A methionine sits amid charged and aromatic neighbours on a helix of the head-tail joining protein, the target of this antibody Fv. All structures here, and all verdicts on binding, come from computation rather than experiment.

Target sequence: MTTQKPNNTNDRLTQRELIDKAFTYLNAFKRHRALAHIKRNERDYEKANYHEMRAYQTFDSLELSLRAIQRGQRDLDGGDE

Starting Fv: VH: EVQLQESGPSLVKPSQTLSLTCSVTGDSLYRGFWSWIRKFPGNKLEYMGYISFAGNTFYHPSLKSRISITRDTSKNQYYLQLNSVTTEDTATYYCASFRLAVWGAGTTVTVSS VL: DIVLTQSPATLSVTPGDSVSLSCRASQSVSIYLHWYQQKSHESPRLLIKYEFLLLSGIPSRFSGSGSGTDFTLSINSVETEDFGMYFCQQSFNGLLTFGGGTKLEIK

The predicted pose of the binder on its target:
């Protein structure tokens, strides 16, 4: 299994898969923020900067996943006009 | 809406320092990461570096001895300084948000005698 | 450095064709692979982040796939406004790098 992409019959993620990704990103965001703080207190600025960047990226991924879930909910509700 | 705009000289002589300013409107430099990217003749893009919301910087290793990225949060501007330029530094320079979803229009800098 | 190799360098097609653009990384970049379009005299435009997440306002004919080291940007039924340069970009480590680009041009 070399891919993290869920099984797709139409190259689109299911709502369940998007929700799972969103929680994964949230947990990673929390972890990286904590590690950035810890590494900065240890004056390991290279690792602190790495975790700072990763926290930002995981938050960005979370936002995009939430937007995709929102679109999927409208589709399930019969589609807004 | 976030907008970025580059400003600075279009011509710099070899061995001099290239200095560019990025003015940001619609968002604060206390959020996210703010980047400099350049595009060489021949359509090659190089990520030069960033400055984070906390003021921490990262620089491309090939530029690390010559590059400085700084900011002035009161003006909501961040800056590129590239020392000891050569003709190989001729490029279009862009500032961009870290998401790279919002880019400036770019400014072409020619390094020539 | 993580090297991103895009192929083909140039792809000549007729509007209506479906195409796939390849980006291969010299080592795994996990999910941290993004796709940009740049038309002549314009700034790069972000199309897809994190392998497959389509940005708001980008036409649904664009899609991304792959993971790890092998990534594909697909355009289903190319339109005339789609011609231009396409770049992949990785953000896996602190050294962010771009691929060399694929030029999509009209046949």
């Amino acid at each position: 299994m070399t891919t993290q992409k869920p099984n797709n019959t139409n190259d689109r993620l299911t709502q369940r898969e998007l929700i799972d990704k969103a929680f994964t990103y949230l947990n990673a965001f929390k972890r990286h923020r904590a590690l950035a703080h810890i590494k900065r207190n240890e004056r390991d600025y290279e690792k602190a900067n790495y975790h700072e960047m990763r926290a930002y990226q995981t938050f960005d991924s979370l936002e995009l996943s939430l937007r995709a879930i929102q679109r999927g909910q409208r589709d399930l509700d019969g589609g807004d006009e | 809406e976030v907008q970025l705009q580059e400003s600075g000289p279009s011509l710099v002589k070899p061995s001099q320092t290239l200095s560019l300013t990025c003015s940001v409107t619609g968002d604060s430099l206390y959020r996210g990461f703010w980047s400099w990217i350049r595009k060489f003749p021949g359509n090659k893009l190089e990520y030069m570096g960033y400055i984070s919301f906390a003021g921490n910087t990262f620089y491309h290793p090939s530029l690390k001895s010559r590059i400085s990225i700084t900011r002035d949060t009161s003006k909501n501007q961040y800056y590129l300084q590239l020392n000891s330029v050569t003709t190989e530094d001729t490029a279009t320079y862009y500032c961009a948000s870290f998401r790279l979803a919002v880019w400036g229009a770019g400014t072409t800098v020619t390094v020539s005698s | 450095d993580i090297v991103l190799t895009q192929s083909p360098a140039t792809l000549s097609v007729t509007p209506g064709d479906s195409v796939s653009l390849s980006c291969r990384a010299s080592q795994s970049v996990s999910i941290y692979l993004h796709w940009y379009q740049q038309k002549s005299h314009e700034s790069p435009r972000l199309l897809i982040k994190y392998e497959f997440l389509l940005l708001s306002g980008i036409p649904s004919r664009f899609s991304g796939s792959g993971s790890g080291t092998d990534f594909t940007l697909s355009i289903n039924s190319v339109e005339t406004e789609d011609f231009g340069m396409y770049f992949c970009q990785q953000s896996f480590n602190g050294l962010l790098t771009f691929g060399g680009g694929t030029k999509l041009e009209i046949k």

Numbering runs sequentially along each chain, not by an antibody convention. The parent sequence is the best design so far, initially the starting Fv.

## Mutant 1: CDR-H3

What is the predicted net effect on binding of heavy-chain Arg99Tyr? A net loss. Arg99 lies against target Tyr56 and forms salt bridges with Asp60 and Glu63. The mutant has no reliable pose, probably because neutral tyrosine cannot offset this acidic patch.

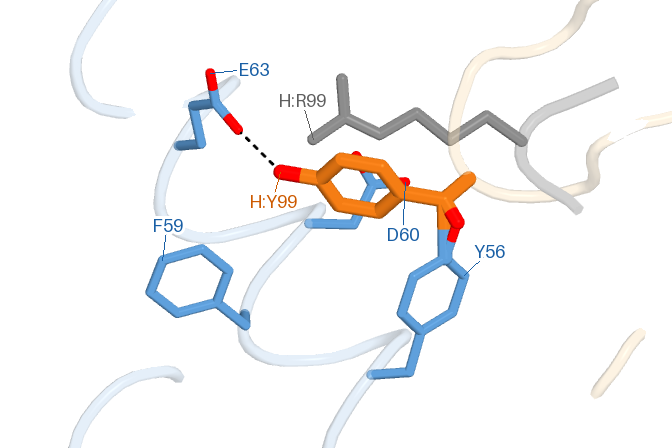
Heavy-chain Arg99Tyr (old side chain gray, new orange) with target Tyr56, Asp60 and Glu63 (blue). The close-ups each come from a single predicted structure, whose polar contacts are dashed; the description keeps to bonds found in a majority of the models.

## Mutant 2: CDR-L1

True or false: with light-chain Tyr32Glu, predicted binding falls below the parent's. True. Tyr32 rests on target Arg54 and Gln57, whereas the mutant cannot be placed confidently. A broad ring seems more useful here than a charge opposite to the arginine's.

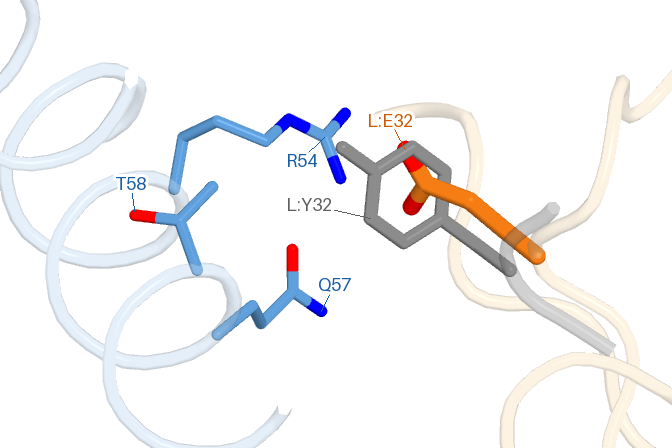
Light-chain Tyr32Glu, overlaid on the parent's pose, with target Arg54 and Gln57.

## Mutant 3: CDR-H1 and H3

Would you expect heavy-chain Gly32Ser and Phe98Tyr to loosen the hold? Yes, it is predicted to loosen. Gly32 grazes target Tyr56, and Phe98 contacts Met53 and Gln57. Burying a new hydroxyl may be costly, but without a dependable pose neither mutation can be singled out.

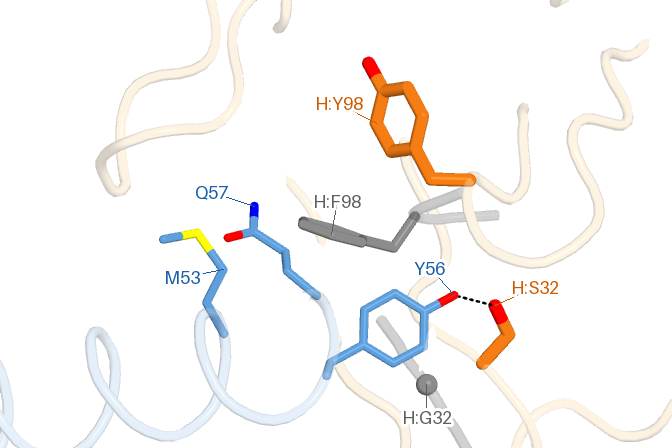
Heavy-chain Gly32Ser and Phe98Tyr with target Met53, Tyr56 and Gln57.

## Mutant 4: CDR-H2

What's the likely effect of heavy-chain Asn56Asp? No real change in predicted binding. Asn56 touches target Asn49 and hydrogen-bonds to Glu52. Aspartate keeps the first contact and pairs with Arg40, but sits near the like-charged Glu52, so attraction and repulsion may cancel. The parent stays.

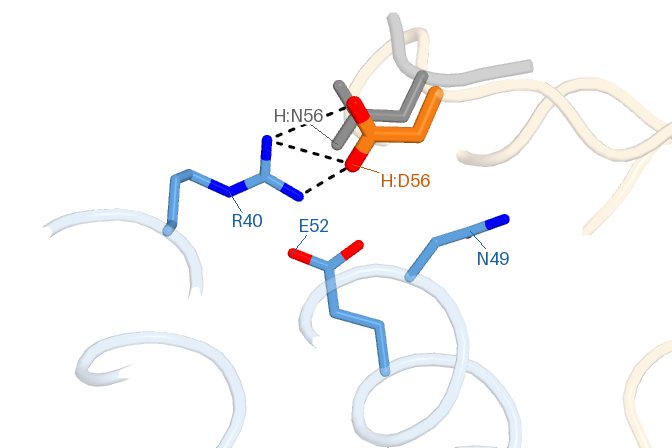
Heavy-chain Asn56Asp with target Arg40, Asn49 and Glu52.

## Mutant 5: CDR-H2

Should heavy-chain Tyr50Gly be considered a gain-of-binding variant? No, it is predicted to lose binding and has no trustworthy pose. Tyr50 only brushes target Asn49 and Met53, which hardly explains the loss. Its ring may support the neighbouring loops.

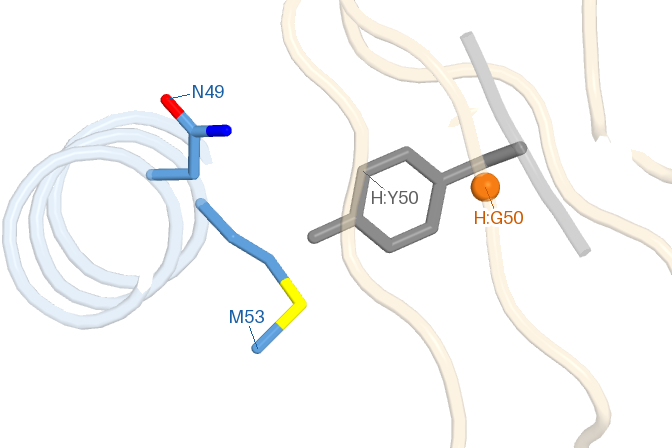
Heavy-chain Tyr50Gly with target Asn49 and Met53.

## Mutant 6: CDR-H1 and L1

What net effect do heavy-chain Gly32Tyr and light-chain Ile31Glu have? A predicted gain, making this the parent sequence. Their own contacts scarcely change: Tyr32 skims target Tyr56, and Glu31 still meets Tyr25. Elsewhere, the heavy-chain Phe33 backbone bonds to target Tyr56 and heavy-chain Arg99 reaches Phe59. The heavy chain may seat better, though neither mutation can take sole credit.

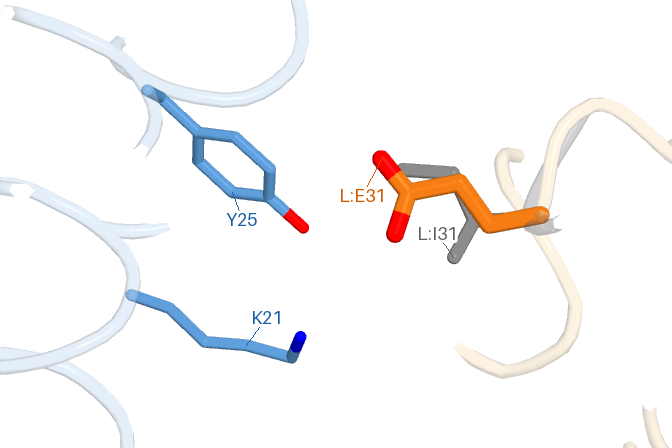
Light-chain Ile31Glu with target Lys21 and Tyr25.

## Mutant 7: CDR-H1, H2 and L3

True or false: heavy-chain Phe33Tyr and Ala54Ser with light-chain Leu96Trp weaken predicted binding. False; it improves, and all three are carried forward. Tyr33 gives up contact with target Glu52 and the backbone bond to Tyr56, but bonds to Met53's backbone. Ser54 adds a hydrogen bond to Glu52, and Trp96 presses on Met53, which leucine hardly reached. Any of these could contribute.

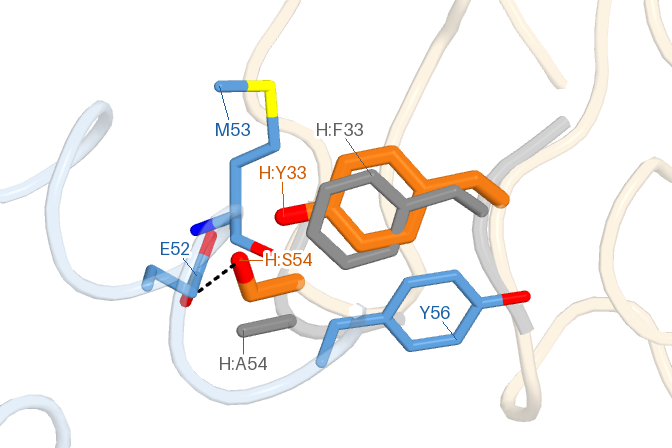
Heavy-chain Phe33Tyr and Ala54Ser with target Glu52, Met53 and Tyr56.

## Mutant 8: CDR-H1 and L2

Would you expect heavy-chain Tyr33Lys with light-chain Tyr50Glu and Leu53Phe to loosen the hold? Yes, greatly, in a prediction that yields no credible pose. In the parent, Tyr33 covers target Met53 and Tyr56, light-chain Tyr50 spans Gln57, Asp60, Ser61 and Leu64, and Leu53 meets Tyr25, Ser61 and Leu64. Replacing both tyrosines with charges plausibly costs packing, and Glu50 may repel Asp60.

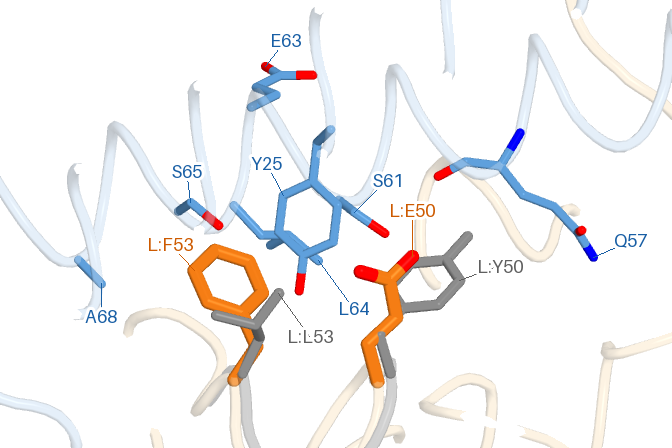
Light-chain Leu53Phe and Tyr50Glu, overlaid on the parent's pose, with target Tyr25, Gln57, Ser61 and Leu64.

## Mutant 9: CDR-H1, L1 and L2

What's the likely effect of heavy-chain Tyr33Thr with light-chain Tyr32Arg and Leu55Tyr? A large predicted loss, with the pose unresolved. The rings that cover target Met53 and Arg54 disappear, as does a leucine touching Leu64. Arginine might also repel Arg54, but the causes cannot be separated.

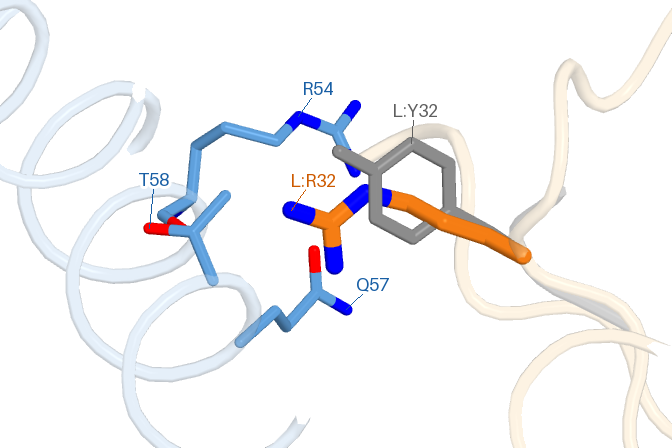
Light-chain Tyr32Arg, overlaid on the parent's pose, with target Arg54 and Gln57.

## Mutant 10: CDR-H2, L1 and L2

Is heavy-chain Phe53Trp with light-chain Glu31Gln and Tyr50Phe a gain-of-binding variant? No, predicted binding is neutral, and the parent stays. Trp53 still leans on target Glu52, and Gln31 remains marginal at Tyr25. Phe50 loses the hydrogen bonds to Gln57 and Asp60 but keeps the packing, suggesting that the ring matters more than its hydroxyl.

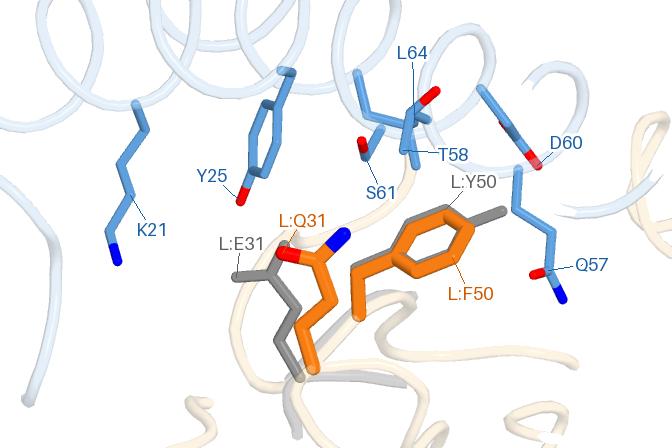
Light-chain Tyr50Phe and Glu31Gln with target Tyr25, Gln57, Asp60 and Leu64.

## Mutant 11: CDR-H1 and L2

What is the net effect of heavy-chain Tyr33His and light-chain Tyr50Asn? A predicted loss. His33 still covers target Met53 and Tyr56, though it loses the bond to Met53. Asn50 bonds to target Tyr25 and Ser61 but abandons the packing from Gln57 to Leu64, apparently a poor exchange.

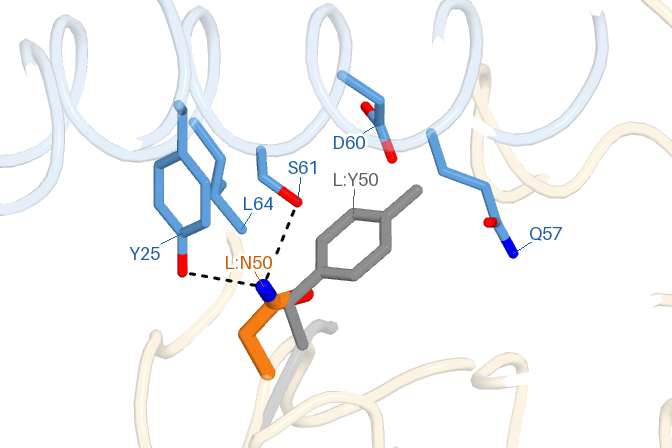
Light-chain Tyr50Asn with target Tyr25, Gln57, Ser61 and Leu64.

## Mutant 12: CDR-L1, L2 and L3

True or false: light-chain Tyr32Ile, Leu53Ile and Ser91Ala lower predicted binding. True, and steeply. Ile32 retains target Arg54 and Gln57, but Ile53 keeps only Leu64. Ala91 loses serine's hydrogen bonds to Arg54 and Gln57, while nearby light-chain backbone bonds to Arg54 and Arg71 vanish. The broken polar network probably contributes.

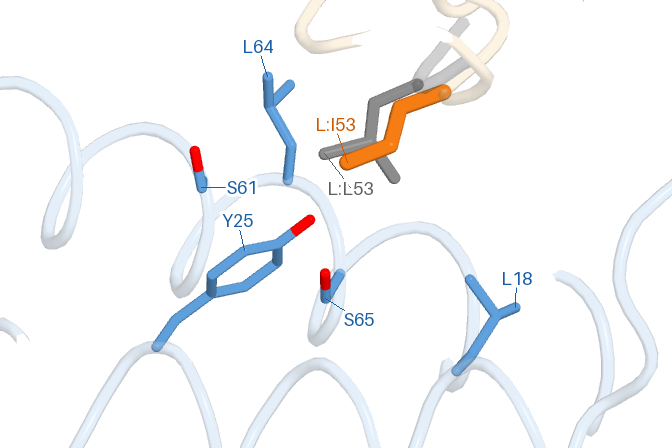
Light-chain Leu53Ile with target Tyr25, Ser61 and Leu64.

## Mutant 13: CDR-H2 and L3

Would you expect heavy-chain Asn56Ser and light-chain Asn93Lys to loosen the hold? No, the modelled hold is about the same, and the parent stays. Ser56 forfeits hydrogen bonds to target Asn49 and Glu52, so these look dispensable. Lys93, like the asparagine it replaces, only skirts Arg54.

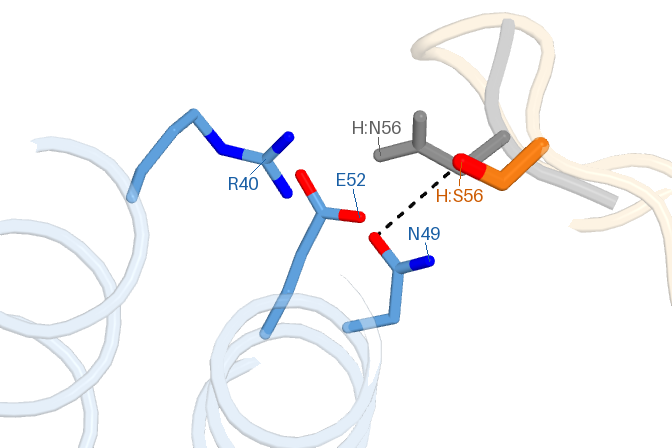
Heavy-chain Asn56Ser with target Arg40, Asn49 and Glu52.

## Mutant 14: CDR-H1 and L2

What's the likely effect of heavy-chain Tyr32Thr with light-chain Tyr50Thr and Phe52Leu? A large predicted loss. Thr32 swaps packing on target Tyr56 for a hydrogen bond, Thr50 finds no lasting contact, and Leu52 leaves Leu13 for Tyr25 and Leu64 while keeping Lys21. The pose shifts, perhaps because smaller side chains no longer brace it.

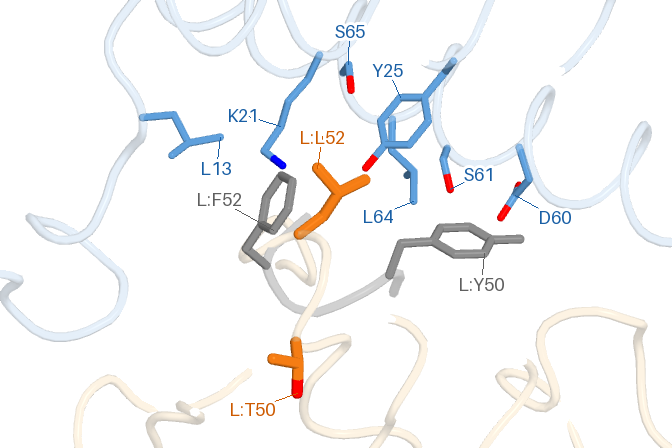
Light-chain Phe52Leu and Tyr50Thr with target Leu13, Lys21, Tyr25 and Leu64.

## Mutant 15: CDR-H1 and H2

Do heavy-chain Tyr33Phe and Phe53Tyr make a gain-of-binding variant? No, predicted binding is neutral, so the parent stays. Phe33 loses the bond to target Met53 but covers Glu52, Met53 and Tyr56. Tyr53 keeps Glu52 and adds Tyr56. Either ring seems acceptable at both positions.

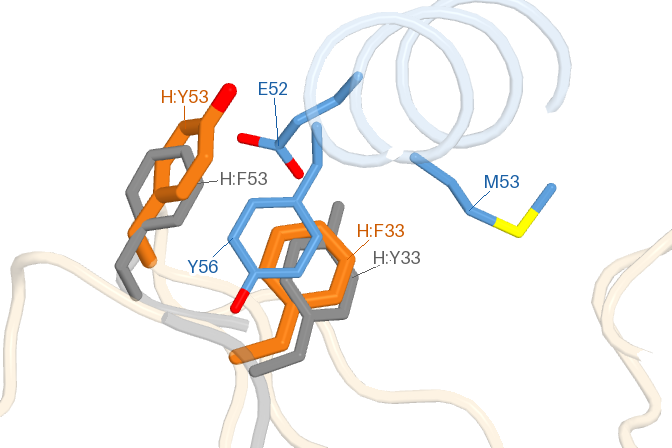
Heavy-chain Tyr33Phe and Phe53Tyr with target Glu52, Met53 and Tyr56.

## Mutant 16: CDR-H1 and L2

What is the net effect of heavy-chain Tyr33Phe with light-chain Tyr50His? A large predicted loss. Phe33 still covers target Met53 and Tyr56, but His50 reaches only Ser61, and neighbouring light-chain contacts with Leu64 and Arg71 lapse. Since mutant 15 tolerates Phe33, the smaller, more polar histidine is the likelier cause.

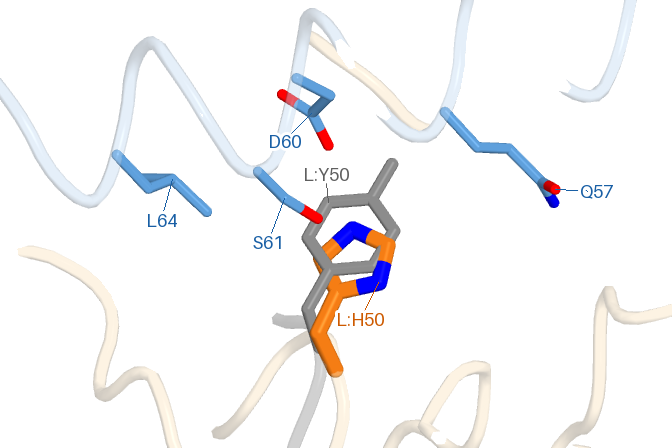
Light-chain Tyr50His with target Gln57, Asp60, Ser61 and Leu64.

## Mutant 17: CDR-L1 and L3

True or false: light-chain Glu31Lys and Trp96Phe reduce predicted binding. True. Glu31 merely grazes target Tyr25, whereas Lys31 brings a positive charge near Lys21. Phe96 still contacts Met53, with a smaller ring. Repulsion, reduced coverage or both may be responsible.

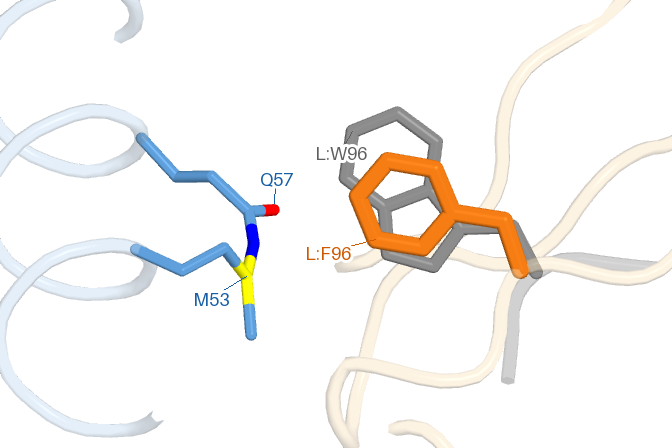
Light-chain Trp96Phe with target Met53 and Gln57.

## Mutant 18: CDR-L3

Would you expect light-chain Gly94Phe to loosen the hold? No, it is predicted to tighten, and this becomes the parent sequence. Glycine scarcely reaches target Met53, while phenylalanine covers Asn49, Tyr50 and Met53. The added packing apparently outweighs the loss of hydrogen bonds from heavy-chain Tyr33 to Met53 and heavy-chain Asn56 to Glu52.

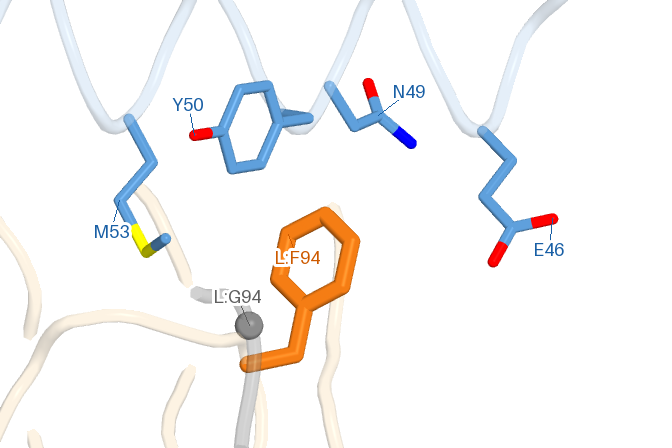
Light-chain Gly94Phe with target Asn49, Tyr50 and Met53.

## The resulting design

Mutant 18 is the overall best, with a confidently modelled interface and far better predicted binding than the start. It carries heavy-chain Gly32Tyr, Phe33Tyr and Ala54Ser, and light-chain Ile31Glu, Gly94Phe and Leu96Trp.

Final Fv: VH: EVQLQESGPSLVKPSQTLSLTCSVTGDSLYRYYWSWIRKFPGNKLEYMGYISFSGNTFYHPSLKSRISITRDTSKNQYYLQLNSVTTEDTATYYCASFRLAVWGAGTTVTVSS VL: DIVLTQSPATLSVTPGDSVSLSCRASQSVSEYLHWYQQKSHESPRLLIKYEFLLLSGIPSRFSGSGSGTDFTLSINSVETEDFGMYFCQQSFNFLWTFGGGTKLEIK

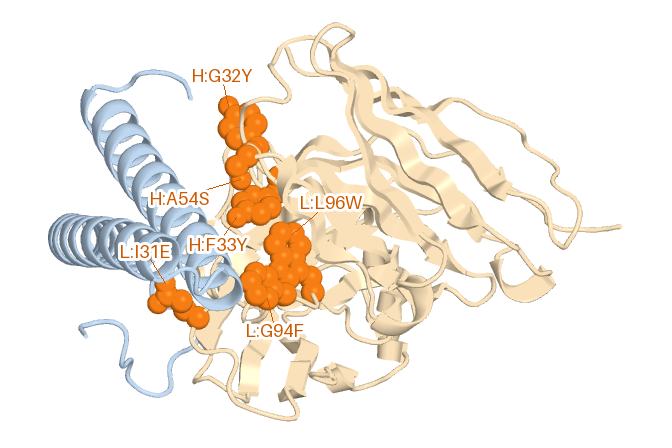
The final complex, with the target pale blue, the Fv pale orange and side chains that differ from the start as orange spheres.

## What this target wants

The predictions favor aromatic cover along the target helix from Asn49 to Leu64. Around Met53, that means tyrosine or phenylalanine at heavy-chain 33, with light-chain Phe94 and Trp96. Light-chain Tyr32 suits target Arg54 and Gln57, and tyrosine or phenylalanine at light-chain 50 spans Gln57 to Leu64.

Among polar contacts, the predictions favor keeping heavy-chain Arg99 against target Asp60 and Glu63, and probably light-chain Ser91 against Gln57. Light-chain Lys49 also pairs with Asp60, though no mutant tests it. Heavy-chain 56 is more forgiving, and heavy-chain 53 accepts each large ring tried.

The predictions argue against glutamate at light-chain 32 and against stripping heavy-chain Tyr50 to glycine. With less certainty, because these mutations come in groups, they also disfavor small or charged residues at heavy-chain 33 and light-chain 50, histidine at light-chain 50, and a positive charge beside target Lys21.